# Mutating a nanobody against a DUF2019 domain-containing protein

The target is a DUF2019 domain-containing protein from Eubacteriales.

Target sequence: MEQVQRLIEEFITACMRLQESEEAGDYKTTNLQYDKLKKIRANLRTIGKHAFEEIIPLISNENIYVRYNAAFSIIPIEPEKARNTLNEIANSRGIIAFTSKMTLQEWDNGNLKFD

Starting nanobody, numbered sequentially along the chain: QVQLVESGGGLVQAGDSLRLSCAASGRTFSSYVMGWFRQALGKEREFVAVISTTGGLTYYTDSVKGRFTISRDNAKNTVYLQMNSLKPEDTAVYYCARNDDNTPYGFTFDGDYTYWGQGTQVTVSS

Backbone model:
Amino acid sequence: MEQVQRLIEEFITACMRLQESEEAGDYKTTNLQYDKLKKIRANLRTIGKHAFEEIIPLISNENIYVRYNAAFSIIPIEPEKARNTLNEIANSRGIIAFTSKMTLQEWDNGNLKFD
Amino acid sequence: QVQLVESGGGLVQAGDSLRLSCAASGRTFSSYVMGWFRQALGKEREFVAVISTTGGLTYYTDSVKGRFTISRDNAKNTVYLQMNSLKPEDTAVYYCARNDDNTPYGFTFDGDYTYWGQGTQVTVSS
Repeated sequence: MEQVQRLIEEFITACMRLQESEEAGDYKTTNLQYDKLKKIRANLRTIGKHAFEEIIPLISNENIYVRYNAAFSIIPIEPEKARNTLNEIANSRGIIAFTSKMTLQEWDNGNLKFD
Repeated sequence: QVQLVESGGGLVQAGDSLRLSCAASGRTFSSYVMGWFRQALGKEREFVAVISTTGGLTYYTDSVKGRFTISRDNAKNTVYLQMNSLKPEDTAVYYCARNDDNTPYGFTFDGDYTYWGQGTQVTVSS
């Protein structure tokens, strides 16, 4: 329980740092944050399905990068919720809107890879 | 083995246009996200543009939006960069690159691209 809560808090923090670095054009830091998110997802999966499912509520977080990364993460377990969230983000502005559009296109084409 | 070869660079005047081409060898070109990067003398290599596997989605760095157009011809295994209204600050070596993981994020980071061309010089005089 506390381990899962800590990983979810780290997930949110990594997403907020990701937004900061990507919008500033700090691409090295951006890549590091995406790698950190991959590790957090892997740790949640190792704990179990119940732990990984704690990502699902994050699709309603106030931060758009938290919403994007949560939606991307839950595609295999909640595809309808993921798609709805990605569509909403795709209708916004900036790099994250394009990232969401690219995610939807690669998903629809069968090309999207999951860690 | 994948090789990427850029062509179409040269010396032009401000306001001119150039079209860069990047010919790819190897199979399954249509399965990969492709990008253009550039490196001006004394600067780090920077993202210019990216195109999805089908060509339906593109994204550009702010300094080239409205002037540059990335496109691809999957039948010819080629990606293009049409550069209009060139400015002296566009002077750089231009590289095409292939993203083998098709990651929809991190596309502006050159470390996410596996294969690179040797580059073609574009020089824009005032």

Every structure here, and every verdict on whether a mutation helps or hurts binding, is computed rather than measured.

## Step 1: N102S, Y105V, T108W

These CDR3 mutations are predicted to weaken binding. V105 still reaches the target's Y34 but trades F72 for Y68 and T99. W108 lies against target I95 and F98 instead of Y27, and S102 is as peripheral as the asparagine was. The nanobody's F109 also lets go of target K28. The new hydrophobic contacts apparently fail to repay the old ones, and the starting design remains the incumbent.

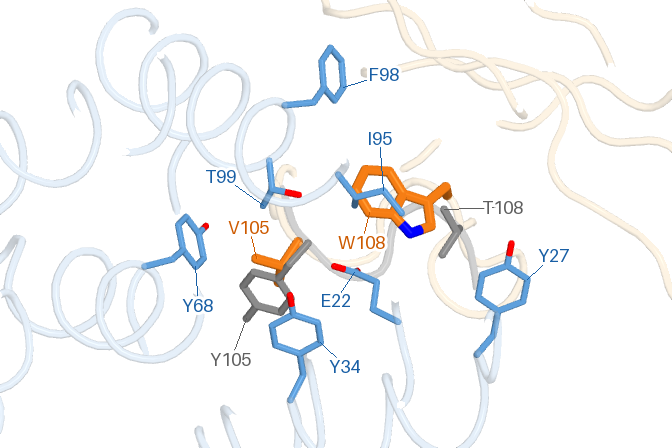
Y105V and T108W near target Y27, Y34, I95 and F98, with old side chains gray, new ones orange and target residues blue. Dashes in these pictures mark polar contacts in a single prediction; the text counts only contacts that most of the models share.

## Step 2: G56S, G106N, T108R

This trio is expected to enhance affinity and becomes the incumbent. In CDR3, where glycine only grazed the target's Y34, N106 rests against T30 and Y34 and hydrogen-bonds to the backbone of Y27. R108 keeps threonine's contact with target Y27, adds I95, and hydrogen-bonds to Y27 and the E22 backbone. In CDR2, S56 gains a bond to target Q105.

Side chains that combine reach with hydrogen-bond donors plausibly suit these exposed backbone groups, though the credit cannot be divided.

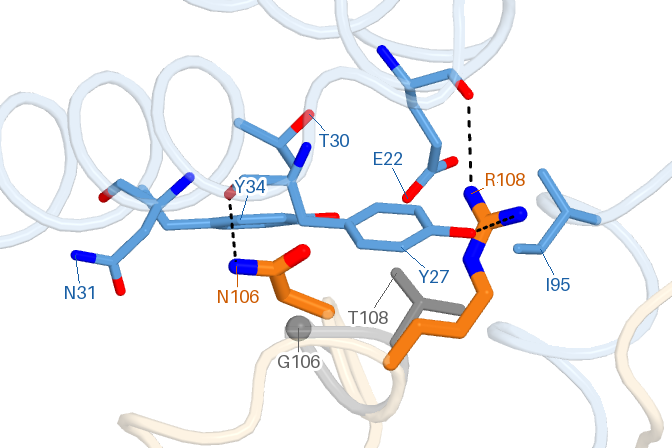
T108R and G106N with target E22, Y27, T30, Y34 and I95.

## Step 3: S56D, D100G

The calculation favors this pair, and both mutations are carried forward. D56 hydrogen-bonds to the target's Q105, as serine did, while G100 gives up aspartate's faint contact with target K113. A carboxylate may be a better acceptor for glutamine, or glycine may relax CDR3, but the contacts alone do not explain the gain.

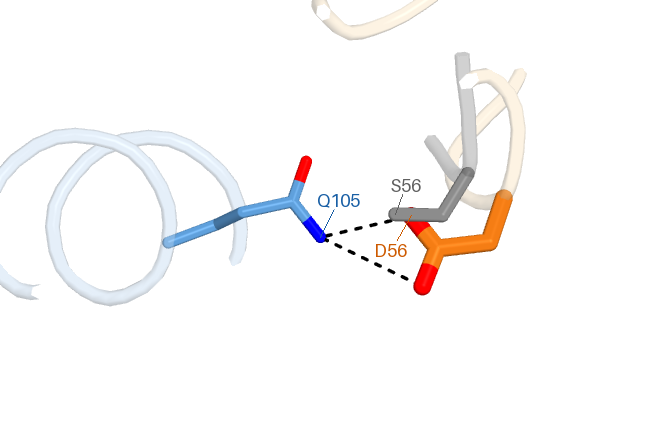
S56D beside target Q105.

## Step 4: Y105D, F109Y

Predicted binding weakens sharply. The nanobody's Y105, which in the incumbent lies against target M102 and E106, becomes an aspartate that forms salt bridges with K38 and R41. Y109 bonds to target D35 but abandons Y27 and K28. The pose shifts, and the nanobody's N106 loses its bond to the Y27 backbone. Attractive new polar pairs seem a poor trade for the original seating.

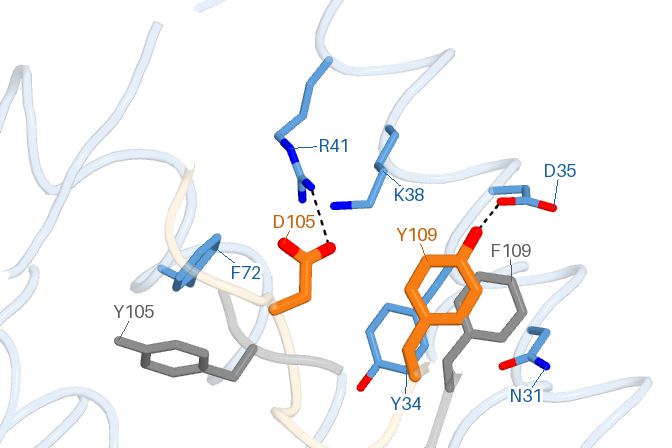
Y105D and F109Y near target Y34, D35, K38 and R41, with the old binder laid onto the new pose.

## Step 5: T53R, L57N, P104Y

By the score, this variant is far inferior. R53 makes a salt bridge with the target's E106 but forfeits threonine's hydrogen bond to N109. L57 spanned target F98, K101, M102 and Q105, whereas the more polar N57 holds only F98. Y104 keeps proline's contact with target F72 but exchanges Y34 and Y68 for M102 and L112. Lost CDR2 packing and a less constrained CDR3 could both contribute.

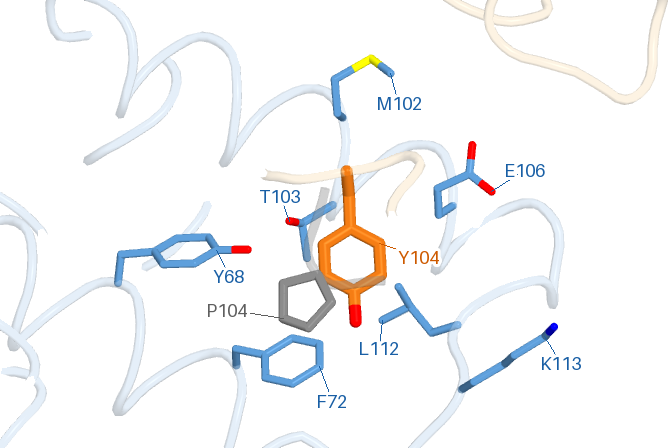
P104Y among target Y68, F72, M102 and L112, with the old binder laid onto the new pose.

## Step 6: T53S, L57F, N106P

A large drop in affinity is expected. S53 hydrogen-bonds to the target's E106 and N111, where threonine used E106 and N109. F57 retains only Q105 from leucine's patch. P106, which has no hydrogen to donate, loses the bond to the target's Y27 backbone along with the T30 contact. The pose moves, and the thinner contacts at 57 and 106 look the likelier causes.

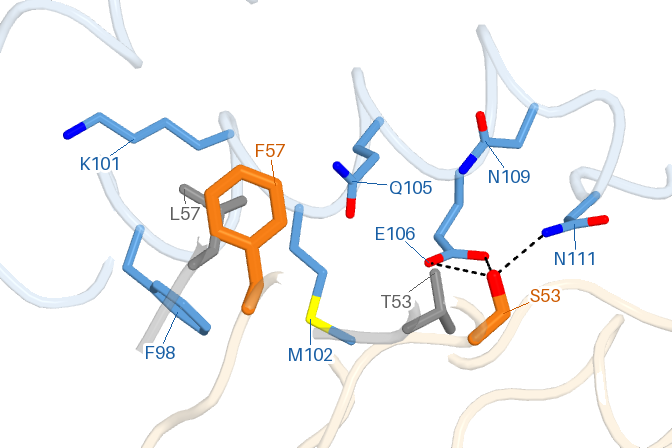
T53S and L57F with target F98, M102, Q105, E106 and N111.

## Step 7: D56E, T103I, R108D

The calculation strongly disfavors these mutations. E56 preserves the bond to target Q105. Isoleucine lacks the hydroxyl of the nanobody's T103, and both the bond to the target's K113 backbone and the F72 contact disappear. D108 replaces arginine's bond to the backbone of target E22 with a negative charge near that glutamate, which is probably repulsive.

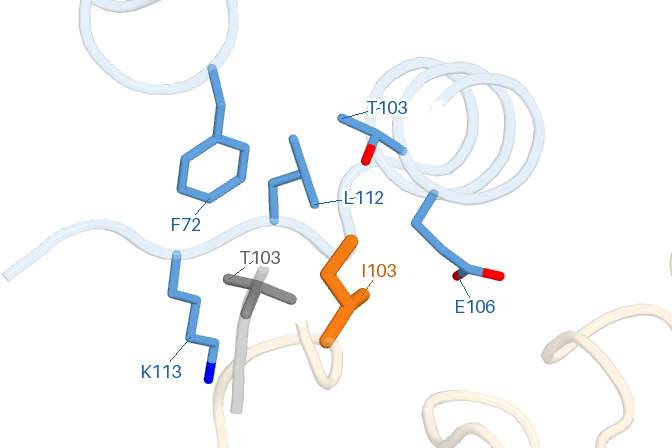
T103I near target F72, E106, L112 and K113.

## Step 8: S52R, L57D

Together these are predicted to weaken binding greatly. R52 keeps serine's bond to the target's Q105 and spreads over the patch that L57 covered. D57 forms a salt bridge with target K101 but leaves M102 and Q105. Next door, the nanobody's T53 loses its bonds to E106 and N109, and T54 its bond to Q105. The long arginine may crowd a network built from small side chains.

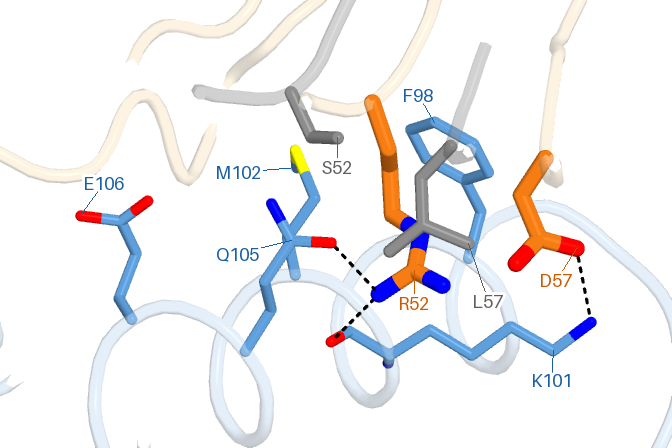
S52R and L57D against target F98, K101, M102 and Q105.

## Step 9: D101E, T103R, F109H

This set comes out far inferior by the score. The nanobody's D101 had a salt bridge with target K113, which the longer E101 merely brushes. R103 gives up threonine's contacts with target F72 and L112 and its bond to the K113 backbone. H109 bonds to target N31 but no longer covers Y27 and K28. Each position loses something, so none can be singled out.

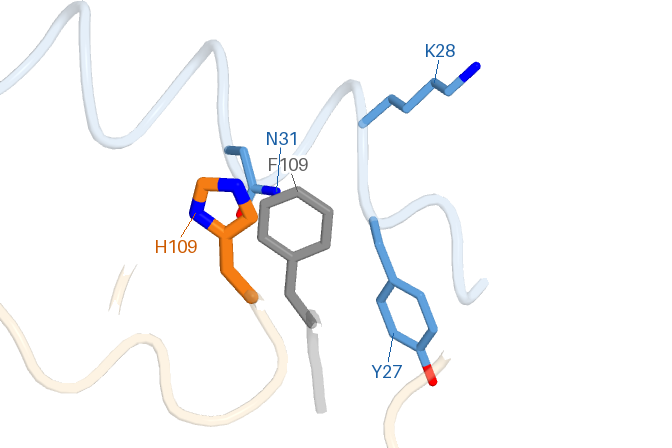
F109H with target Y27, K28 and N31.

## Step 10: L57D, N106A, R108L

Expected affinity falls steeply. D57 again pairs with the target's K101 and also bonds to Q105, but loses F98 and M102. A106 keeps only target Y34, and L108 only I95. Neither aliphatic side chain can hydrogen-bond, so the links to the Y27 and E22 backbone go, and the salt bridge does not appear to compensate.

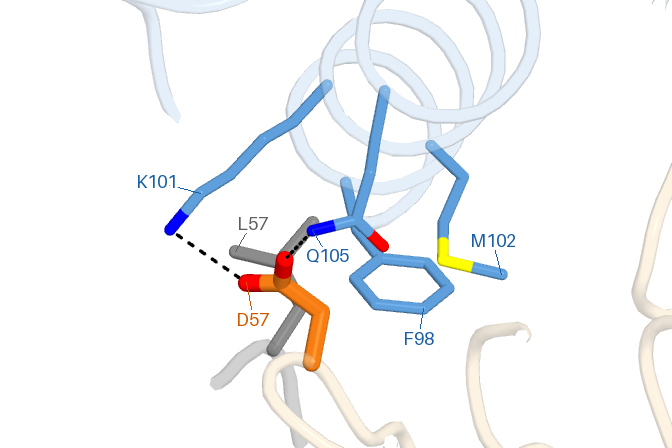
L57D with target F98, K101, M102 and Q105.

## Step 11: L57F, Y105F

Conservative as they look, these mutations are heavily disfavored by the calculation. F57 keeps most of leucine's partners but misses the target's M102. F105, lacking the tyrosine hydroxyl, stays on M102 and loses E106. The nanobody's S52 and Y59 also slip off target M102 and I95, respectively. A rigid ring at 57 may disturb its neighbors, but these modest changes only partly explain so large a drop.

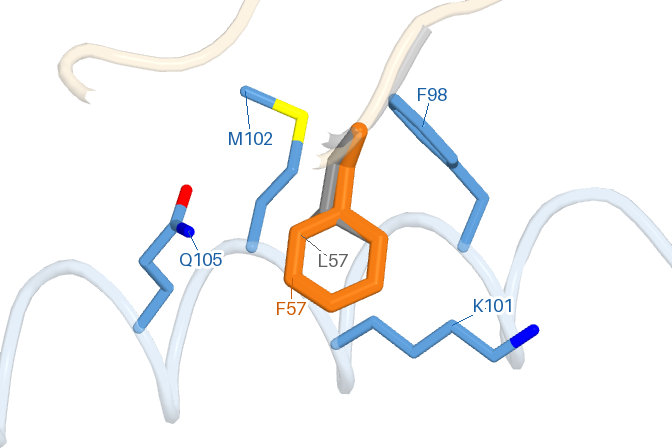
L57F against target F98, K101, M102 and Q105.

## Step 12: Y59I, F107W, R108K

The prediction is much weaker binding. Y59 and F107 both rested on the target's I95 and F98, and their replacements keep only F98, although W107 adds a bond to T99. K108 stays by target Y27 but loses I95 and the bond to the E22 backbone. All three positions thus release I95, and lysine's behavior suggests that positive charge alone cannot replace arginine.

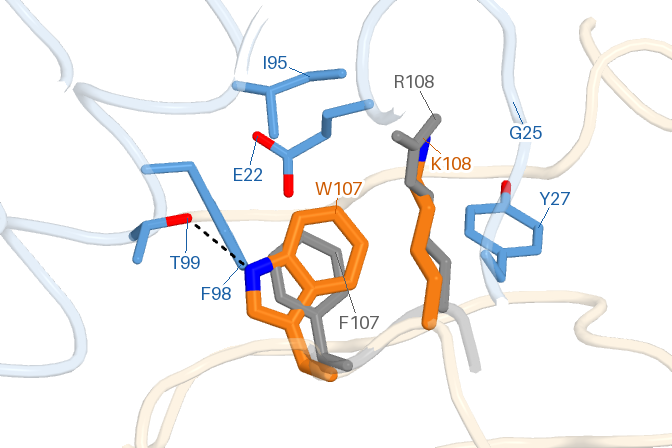
F107W and R108K near target E22, Y27, I95, F98 and T99.

## Step 13: S52V, L57Y, Y59H

These CDR2 mutations are expected to reduce affinity substantially. V52 has no hydroxyl to bond with the target's Q105, and Y57 keeps K101 and M102 while losing F98 and Q105. H59 preserves tyrosine's contacts. The nanobody settles into a different pose, with framework residues E44 and E46 meeting target K28 and Y27, perhaps because CDR2 has loosened its hold.

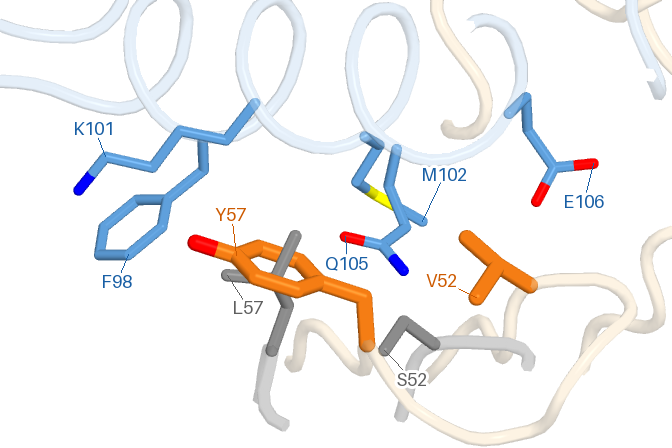
L57Y and S52V with target F98, K101, M102, Q105 and E106.

## Step 14: T54N, L57M, T103Y

The score places this variant well below the incumbent. N54 loses threonine's bond to the target's Q105, while M57 retains all of leucine's partners. Y103 stays against target F72 and L112 but bonds to the backbone of N111 instead of K113. The nanobody's N106 also loses T30 and its Y27 backbone bond, so the bulkier residue at 103 may be displacing CDR3.

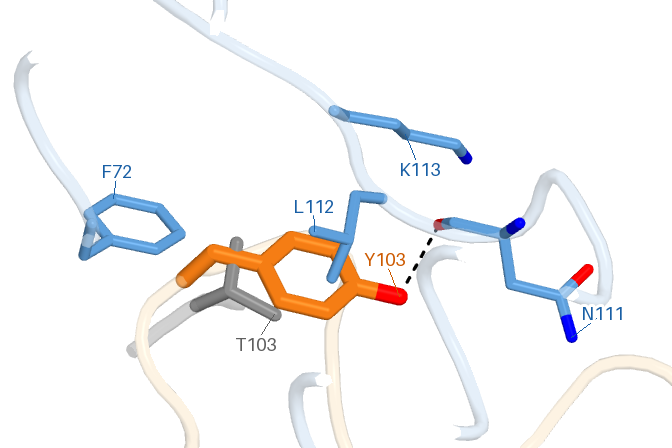
Y103 replacing threonine (T103Y) near target F72, N111, L112 and K113.

## Step 15: N106P, R108L

Binding is predicted to weaken markedly. P106 touches the target's Y34 and T99, and L108 touches I95, but the bonds to the Y27 and E22 backbone are gone. The pose shifts, and the nanobody's F107, which lies between the mutations, comes off I95 and F98. With only these positions changed, the result suggests that N106 and R108 jointly hold that ring in place.

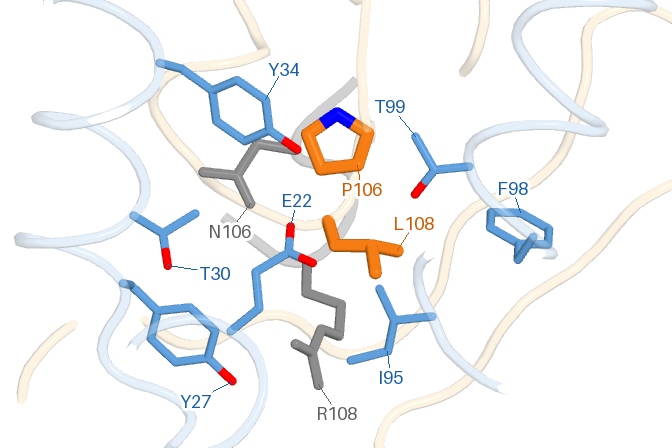
N106P and R108L with target E22, Y27, Y34, I95 and T99.

## Step 16: S31Q, N106D

This pair is strongly disfavored by the calculation. In CDR1, Q31 only skims the target's N111, as serine did, which makes N106D the likelier cause. Aspartate matches asparagine's shape and bonds to target Y34, but it cannot donate to a backbone carbonyl, and it brings negative charge near E22. The Y27 backbone bond vanishes, and the nanobody's F107 again leaves I95 and F98.

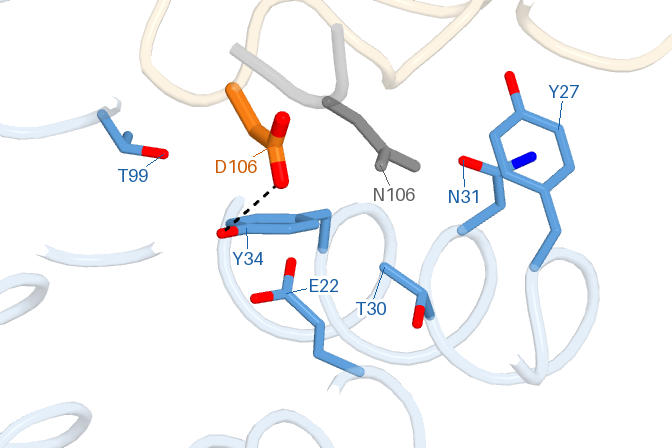
N106D near target E22, Y27, T30 and Y34.

## Step 17: D101E, R108V

Affinity is expected to be greatly reduced. E101 once more fails to keep the salt bridge with the target's K113. V108 contacts target I95 and F98 but loses Y27 and the E22 backbone, and the nanobody's N106 loses its Y27 bond too. As with leucine, hydrophobic contact here seems no substitute for arginine's reach and hydrogen bonding.

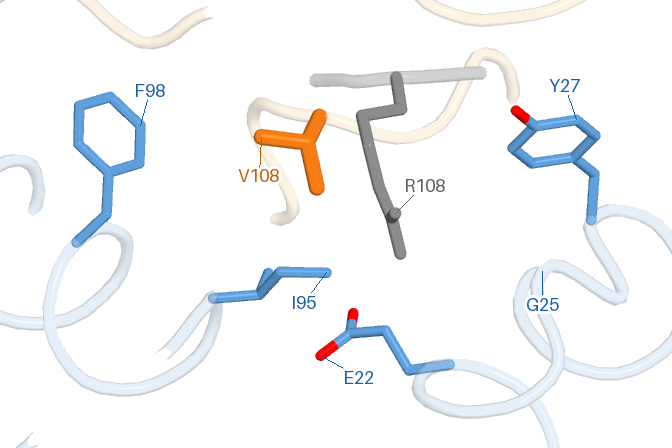
R108V with target E22, Y27, I95 and F98.

## Step 18: T53S, D112N

This variant is superior by the score and becomes the incumbent. S53 bonds to the target's E106 through both backbone and side chain, and to N111 in place of N109. The nanobody's N102 also gains a bond to the N111 backbone. N112 only grazes target N31, though removing a charge may matter. The gain belongs to the pair, but it suggests that T53S was not what hurt step 6.

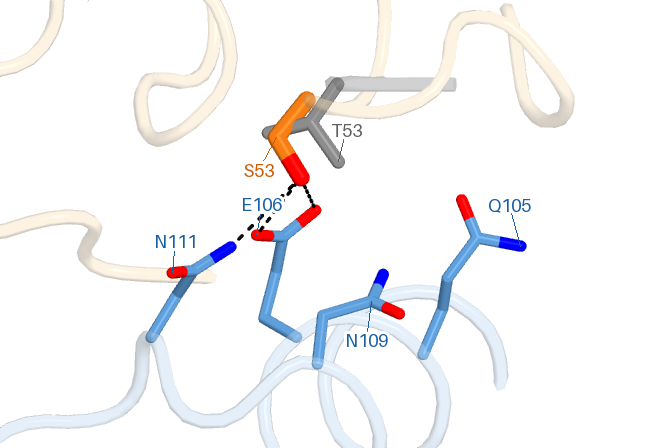
T53S with target Q105, E106, N109 and N111.

## What the predictions favor

The best design overall carries T53S, G56D, D100G, G106N, T108R and D112N. It is predicted to bind far more strongly than the starting nanobody, with a confidently modelled interface.

Final sequence: QVQLVESGGGLVQAGDSLRLSCAASGRTFSSYVMGWFRQALGKEREFVAVISSTGDLTYYTDSVKGRFTISRDNAKNTVYLQMNSLKPEDTAVYYCARNGDNTPYNFRFDGNYTYWGQGTQVTVSS

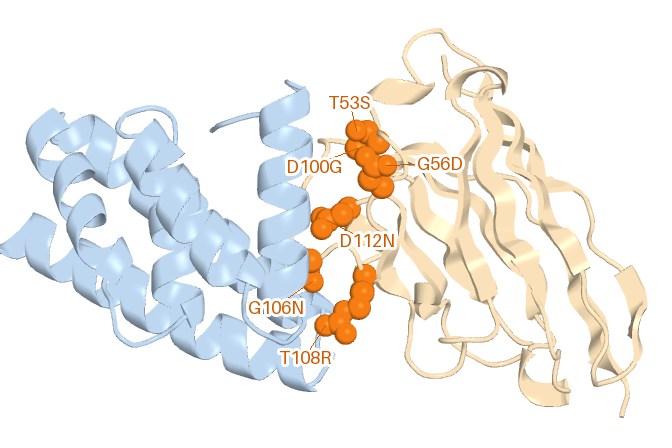
The final complex, with the target pale blue, the nanobody pale orange and side chains that differ from the start as orange spheres.

In CDR3, the predictions favor hydrogen-bond donors that reach the target's backbone: asparagine at 106 for Y27 and arginine at 108 for E22. Around them, aromatic side chains supply the packing, with F107 on target I95 and F98, F109 on Y27, K28 and N31, and Y105 on Y34 and F72 in the final model. The nanobody's D101, T103 and P104 are best left unchanged.

In CDR2, they favor small hydroxyl side chains at 52, 53 and 54, bonding to target Q105, E106 and N111. Leucine at 57 and tyrosine at 59 cover the neighboring hydrophobic surface around target F98. Every variant replacing L57 fares much worse, although each also carries other mutations.

The things to avoid are acidic residues near target E22, nonpolar replacements at nanobody positions 106 and 108, aromatic rings at 57, and salt bridges gained at the cost of existing packing or hydrogen bonds. Since the mutations come in groups, these position-by-position preferences remain inferences.